Our target is a bacterial DUF4304 domain-containing protein.

Target sequence: MQTIPFSDKEVELAHQLHDKGIYWRPKSSDWFIDLSNLRVLYNGEYEQSVSLCLVLDEDGRSFSYLELIIDGEENGNRMKRSTSYTDKDKMANLIWLPAIKDCIDAVERNGDYTFISLEKIDNSYKTSIKDKSSDKIISCLADTELESFYSAIISL

Starting minibinder: GKKREEKRRKILRDIVRVAMELARVLGVDDLDELFEIVREILADLAKSENPDIREWAKELLGTDREEFIEVARE

Structure prediction before any mutation:
């Protein structure tokens, strides 16, 4: 049985990125969570699933996605269906899970910050970002690369 | 024409990119298994509510293994 490719903390931090207003223009191979889509586990509990974008139309109003079914032991289906999103209000329920490259791009997009480093220190990871206006370095240490990077972005 | 073929190839690249990300997560490193993932995506897209997506998916289900390998190596 495969687990989702993100830790619980990474998902929690991605929610905080979303609440902080991180800009997301969906592209193919982006991961996201659809808050309106719960999965029922064997034992009757609910679990969120992760989804993978497939963007076939670049007009900005719609895209398709593939739903990754990891927690489902029945069938073993990894991809169930595609769905187009054509409503901006539905985007508010989608939590983007940026990759490291996306995080670097997001940090540097507006020119206010520069990505400095992502370092492994013992069993942890440290993301460092420079605030250009103050010349200060913002650093966050966490258990995974994404946890450290998401934490660093959240603290800006 | 050229523009339609360019679009067909772009759509195929996007589907292969998604399949490669799934393969990475699932620990799949075999090209034949990757091609199966691509065909599964296309089969699902052939059922899309969007008629343009359905028609592209049906066309792309005819992609042969040689073209798939070319795209995957990009």
């Amino acid at each position: 049985m495969q687990t989702i490719p993100f830790s619980d903390k990474e998902v929690e931090l991605a929610h905080q990125l979303h609440d902080k207003g991180i800009y997301w223009r969906p592209k193919s191979s982006d991961w996201f969570i659809d808050l309106s889509n719960l999965r029922v586990l064997y034992n009757g509990e609910y679990e969120q699933s992760v989804s993978l974008c497939l963007v076939l139309d670049e007009d900005g109003r719609s895209f398709s996605y593939l739903e990754l079914i990891i927690d489902g032991e029945e069938n073993g289906n990894r991809m169930k269906r595609s769905t187009s999103y054509t409503d901006k209000d539905k985007m508010a329920n989608l939590i983007w899970l940026p990759a490291i490259k996306d995080c670097i791009d997001a940090v540097e997009r507006n020119g206010d910050y520069t990505f400095i480093s992502l370092e492994k220190i013992d069993n942890s990871y440290k993301t460092s970002i420079k605030d250009k206006s103050s010349d200060k370095i913002i650093s966050c240490l966490a258990d995974t690369e994404l946890e450290s990077f998401y934490s660093a972005i959240i603290s800006l | 024409g050229k523009k339609r073929e360019e679009k067909r190839r772009k759509i195929l690249r996007d589907i292969v990119r998604v399949a490669m990300e799934l393969a990475r997560v699932l620990g799949v490193d075999d090209l034949d298994e990757l091609f199966e993932i691509v065909r599964e995506i296309l089969a699902d897209l052939a059922k899309s509510e969007n008629p343009d997506i359905r028609e592209w998916a049906k066309e792309l289900l005819g992609t042969d293994r040689e073209e798939f390998i070319e795209v995957a190596r990009e």

Nothing here comes from the bench: every structure and every effect on binding is a model's prediction.

We begin with V18M/S48V. The binder's Val18, in helix 1, rests against the target's Ser28, Leu52 and Leu54, while its loop residue Ser48 has no lasting contact. Carrying this pair, the modelled complex appears far less stable than the starting design, which remains the current lead. Met18 trades the target's Ser28 for Leu66 and hydrogen-bonds through its backbone to Ser29, and Val48 meets the target's Thr83. Methionine may be too long for this spot, though either substitution could be responsible.

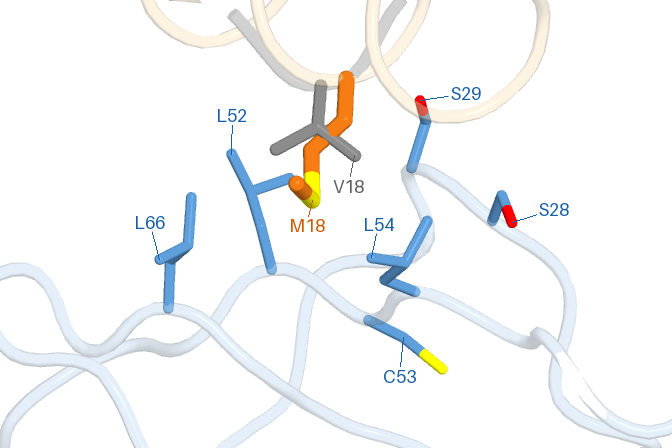
V18M, with the old side chain gray, the new one orange, and target residues including Ser28, Ser29, Leu52, Leu54 and Leu66 blue. Only one of the repeated predictions is pictured each time, with dashes for its possible hydrogen bonds; the description keeps to bonds found in a majority of the models.

The next step is K7R, at a helix 1 lysine with no regular partner on the target. Relative to the current lead, it is predicted to bind about the same, and we keep lysine. Arg7 forms a salt bridge with the target's Glu58 and a hydrogen bond to the Leu56 backbone. Such polar contacts may only repay the cost of shedding water and holding a flexible side chain still.

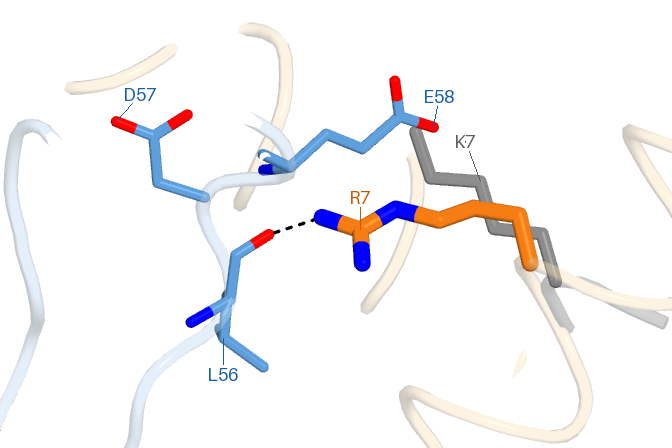
K7R beside the target's Leu56, Asp57 and Glu58.

Now take K10L/V18Y, both in helix 1. Lys10 makes no sustained contact, and Val18 lies on the target's Ser28, Leu52 and Leu54. Modelling the pair suggests much poorer binding, so we set it aside. The binder no longer settles into a reliable position, leaving no new contacts to interpret. Both designs with a larger residue 18 have fared badly, which hints at limited room, although each carries a second change.

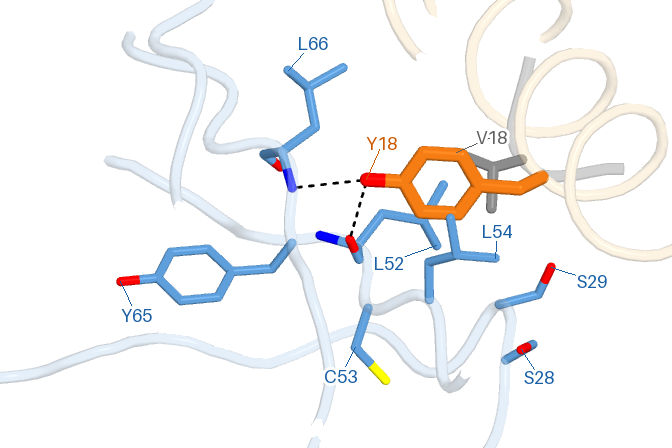
V18Y among the target's Ser28, Ser29, Leu52, Leu54 and Leu66.

In L22A/L45R, two binder leucines change. Leu22 in helix 1 sits against the target's Leu52, Leu68 and Met79, and Leu45 in helix 2 against its Leu54. Predicted affinity goes down, and the lead stands. Ala22 reaches only the target's Leu68, while Arg45 leaves Leu54 to hydrogen-bond with Ser64 and Ser82. The new polar bonds probably cannot make up for the lost hydrophobic packing, but we cannot divide the cost between the sites.

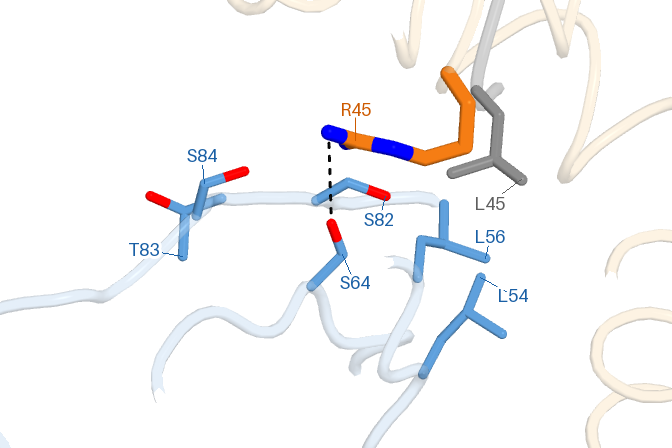
L45R near the target's Leu54, Ser64 and Ser82.

I41K replaces a helix 2 isoleucine that leans on the target's Leu66. With this substitution, the computed complex appears far less stable than the current lead, and isoleucine stays. Lys41 still touches the target's Leu66 and adds Met79, but the binder's Leu45 loses its hold on Leu54. The likely problem is a charge placed among greasy side chains, where little can replace the water around it.

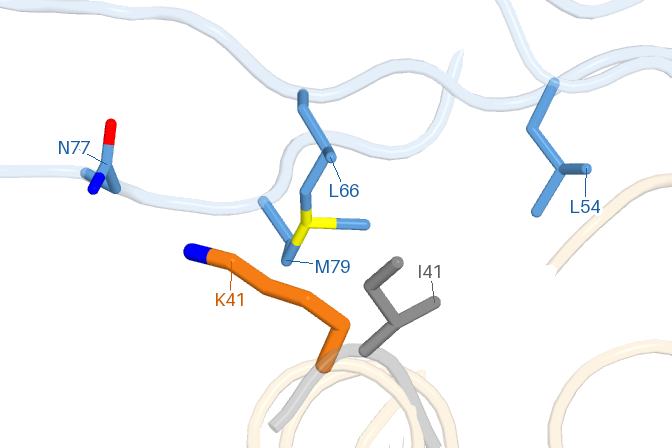
I41K with the target's Leu54, Leu66 and Met79.

Next comes D14S/S48Y. Asp14 in helix 1 contacts the target's Ser28, and Ser48 is the unengaged loop residue we met earlier. Against the current lead, the expected binding is about equal, and neither change is kept. Ser14 only grazes the target's Ser28, Leu54 and Val55, while Tyr48 hydrogen-bonds to Ser64 and lies against Thr83. A loss and a gain may cancel, or both may be small.

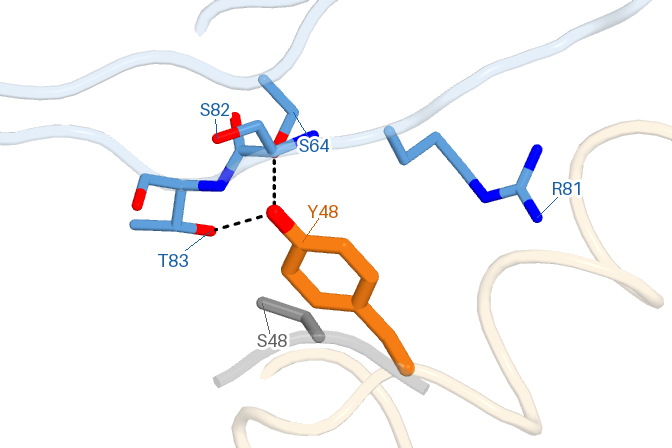
S48Y alongside the target's Ser64, Arg81, Ser82 and Thr83.

With E40I we alter a helix 2 glutamate that has no consistent contact with the target. The calculation suggests essentially unchanged binding, so glutamate remains. Ile40 does pack against the target's Arg81, but a hydrophobic group beside a charged loop residue may bury too little surface to matter.

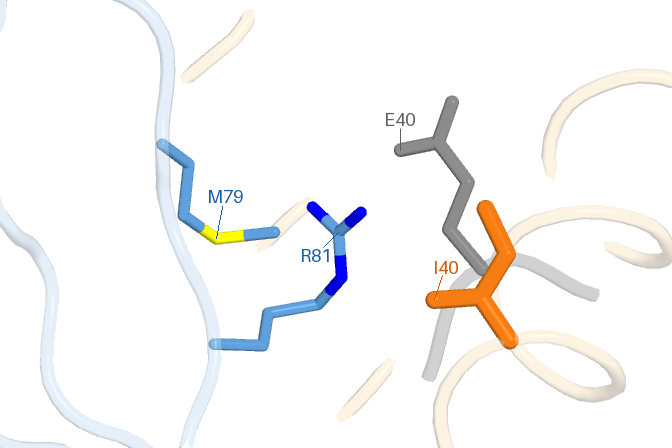
E40I near the target's Met79 and Arg81.

I11V trims a helix 1 isoleucine that just brushes the target's Leu56. Predicted affinity stays about the same, and so does our lead. Val11 brushes the same leucine, so the missing carbon was presumably contributing little.

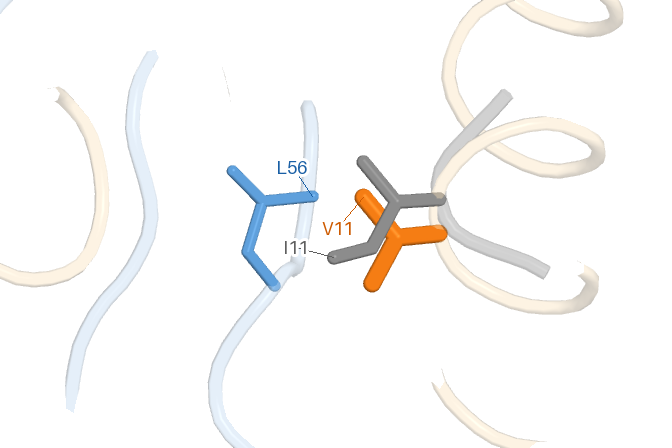
I11V opposite the target's Leu56.

Consider I15P/V25I, again in helix 1. Ile15 lies against the target's Leu54, and Val25 against its Pro5 and Trp31. Carrying both substitutions, the predicted complex is far less stable than the current lead, and we drop them. The model finds no dependable binding arrangement. Proline is the natural suspect, because it lacks the backbone NH that a helix needs and can kink it. That leaves us unable to judge Ile25 on its own.

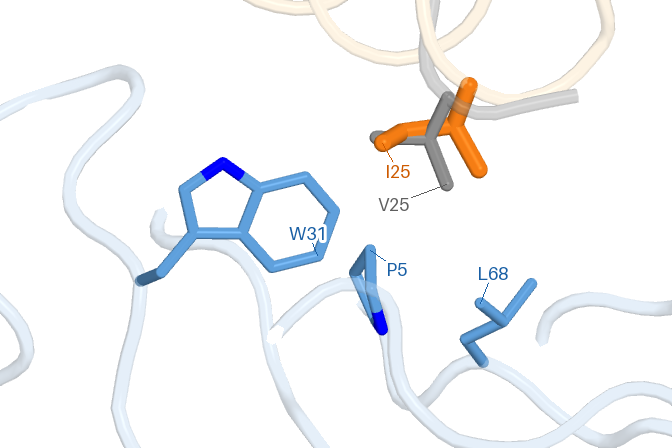
V25I with the target's Pro5, Trp31 and Leu68.

The following step is R24H/D44A. Arg24 in helix 1 skims the target's Trp31, and Asp44 in helix 2 rests against its Arg81. Relative to the current lead, this variant is expected to bind far worse, and it is discarded. His24 keeps no contact, and Ala44 only faintly meets the target's Leu66 and Ser82, although the binder's Ile11 moves onto Leu56. Removing an acid beside an arginine could matter, as could the change at 24, but these contacts hardly explain so large a drop.

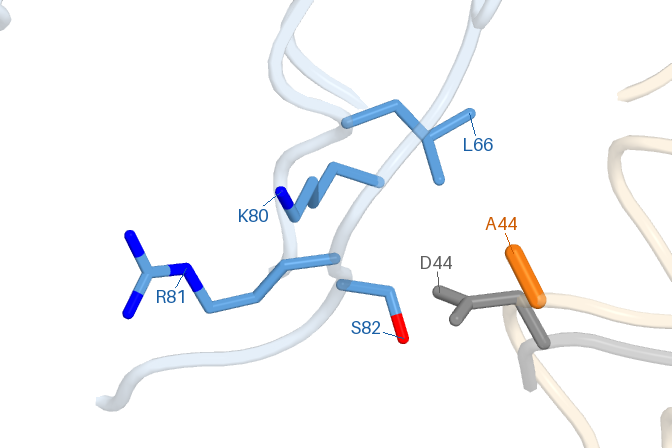
D44A near the target's Leu66, Arg81 and Ser82.

D14E lengthens by one carbon the helix 1 acid that touches the target's Ser28. Evaluating it in the model suggests better binding, and it becomes the current lead. Glu14 keeps that contact and adds a hydrogen bond to the same serine. The binder's Arg17 now also packs against the target's Ser28, and its Glu21 against Ser29. The extra reach plausibly lets the acid form a bond that aspartate misses, seating the helix more snugly. As a lone substitution, it can take the credit.

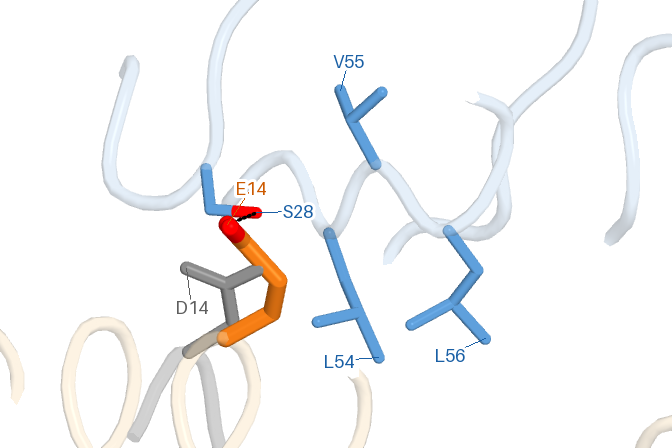
D14E beside the target's Ser28, Leu54, Val55 and Leu56.

On that background we try D44Q, at the helix 2 aspartate next to the target's Arg81. Predicted affinity holds roughly level, and we keep aspartate. Gln44 lies against the target's Met79 instead, and the binder's Arg17 slips off Ser28. A negative charge at 44 therefore seems dispensable, which argues against lost charge alone explaining R24H/D44A.

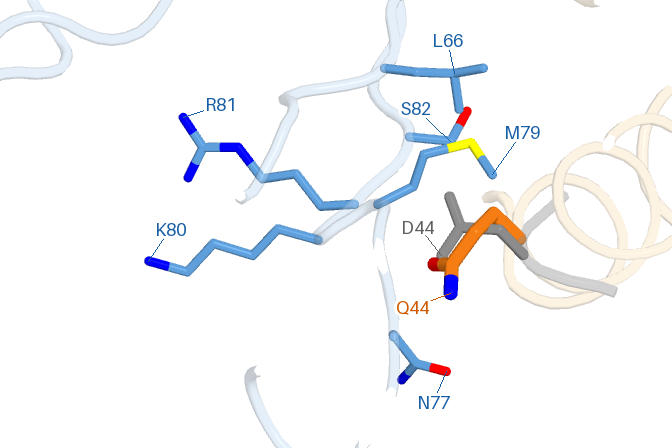
D44Q with the target's Met79, Lys80 and Arg81.

K47A/E49R changes a lysine in helix 2 and a glutamate in the following loop, neither of which engages the target. The modelled complex appears as stable as the current lead, and the pair is not adopted. Neither new residue engages it either, which probably accounts for the indifference. Elsewhere, the binder's Lys10 picks up a salt bridge with the target's Glu58, to no evident benefit.

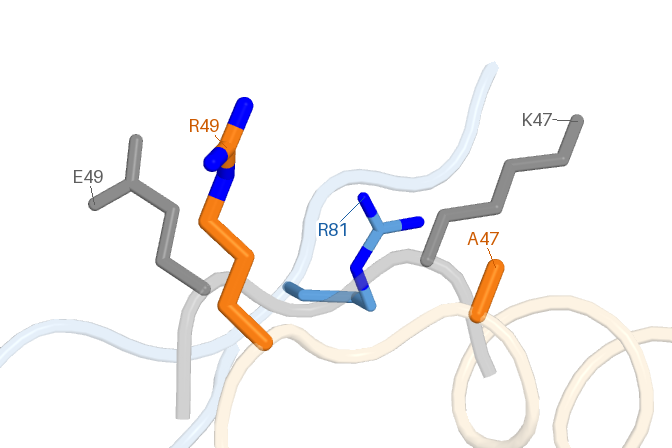
K47A and E49R, shown with the target's Arg81.

We return to helix 1 with K10Y/L22I. In the current lead, Lys10 has no stable partner, and Leu22 contacts the target's Leu52 and Met79. By comparison, the variant is predicted to bind about equally well, so the lead is unchanged. Tyr10 hydrogen-bonds to the backbone of the target's Val55 and rests on Leu56, while Ile22 preserves leucine's contacts. Position 22 seems to accept another hydrophobic side chain of the same size, at least in this pairing.

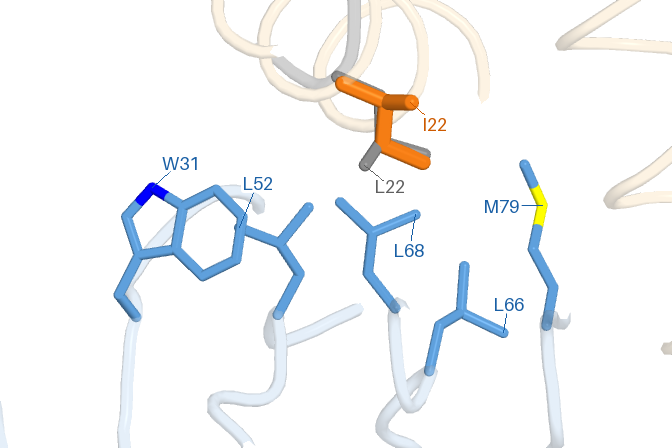
L22I among the target's Trp31, Leu52, Leu66, Leu68 and Met79.

E21M replaces a helix 1 glutamate that lies against the target's Ser29, Trp31 and Leu52 and hydrogen-bonds to that tryptophan. The prediction points to much poorer binding, and glutamate stays. Met21 touches the same residues but loses the hydrogen bond, and the binder's Glu14, Arg17 and Val18 all stop packing against the target's Ser28. The bond to Trp31 probably helps hold this whole stretch of helix in place, something similar bulk cannot do.

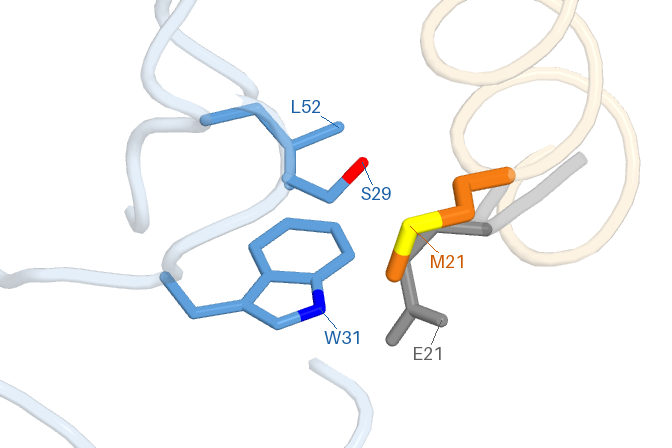
E21M against the target's Ser29, Trp31 and Leu52.

Now consider V18G/L26F, both in helix 1. Val18 contacts the target's Ser28, Leu52 and Leu54, while Leu26 has no persistent contact in the current lead. Predicted affinity goes up, and this variant takes over as the lead. The binder shifts on the target: Gly18 only skims valine's former partners and Ser29, and Phe26 packs against Leu68. The binder's Glu14 now bonds to the target's Ser28 through its own backbone, its side chain bonding to the Leu56 backbone instead. Its Ile11 reaches the target's Val55, while its Ile15 and Leu45 leave Leu54. Glycine usually weakens a helix, but here it may allow a closer approach, consistent with the poor showing of methionine and tyrosine. The new aromatic contact may matter too, and we cannot separate the effects.

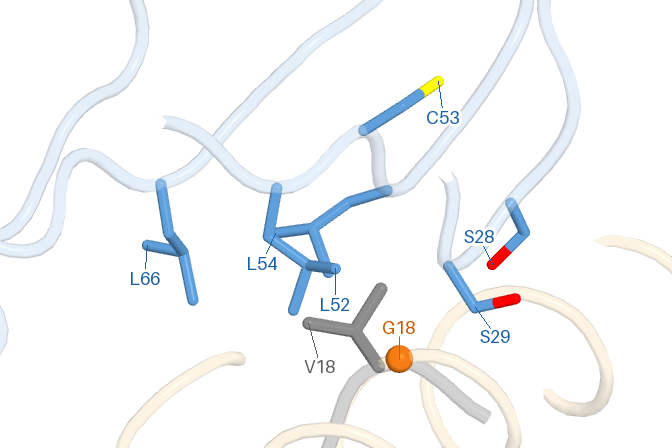
V18G facing the target's Ser28, Ser29, Leu52 and Leu54.

From there we try F26E/L45V. Phe26 in helix 1 sits on the target's Leu68, and Leu45 in helix 2 now sits on its Thr83. With this pair, the computed complex appears far less stable than the current lead, which we retain. No trustworthy placement of the binder emerges. Glutamate is probably a poor neighbor for the target's leucine, and the shorter, branched valine may also pack less well or strain its helix.

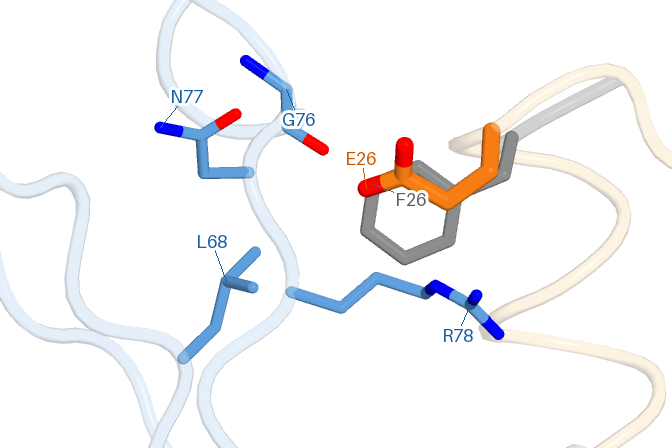
F26E near the target's Leu68, Asn77 and Arg78.

The best design overall thus carries D14E/V18G/L26F. It has a confidently modelled interface and is predicted to bind better than the starting design.

Final sequence: GKKREEKRRKILREIVRGAMELARVFGVDDLDELFEIVREILADLAKSENPDIREWAKELLGTDREEFIEVARE

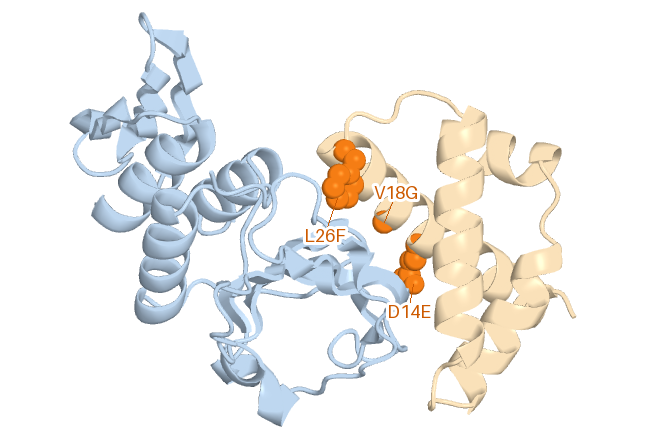
The final complex, with the target pale blue, the binder pale orange, and the side chains that differ from the start as orange spheres.

So what does this target want? The predictions favor a helix laid across its strands, with polar anchors beside hydrophobic packing. The best-supported anchors are the binder's Glu14, reaching the target's Ser28 and the Leu56 backbone, and its Glu21, hydrogen-bonded to Trp31. Between them, the models prefer glycine at 18, in combination with phenylalanine at 26 against the target's Leu68.

Around these, the favored design keeps hydrophobic side chains: binder residues 11 and 15 on the target's Val55, 22 on Trp31, Leu52, Leu66 and Met79, 25 on Pro5 and Trp31, and 45 on Thr83. Binder position 44, by the target's Arg81, accepts aspartate or glutamine, and added contacts from binder positions 7, 10, 40 and 48 bring no evident predicted gain.

The clearest things to avoid are lysine in place of the binder's Ile41 and the loss of the hydrogen bond from its Glu21. On the weaker evidence of paired substitutions, the predictions also discourage bulk at binder position 18, proline within helix 1, alanine at 22, charge at 26 or 45, and changing Arg24 and Asp44 together.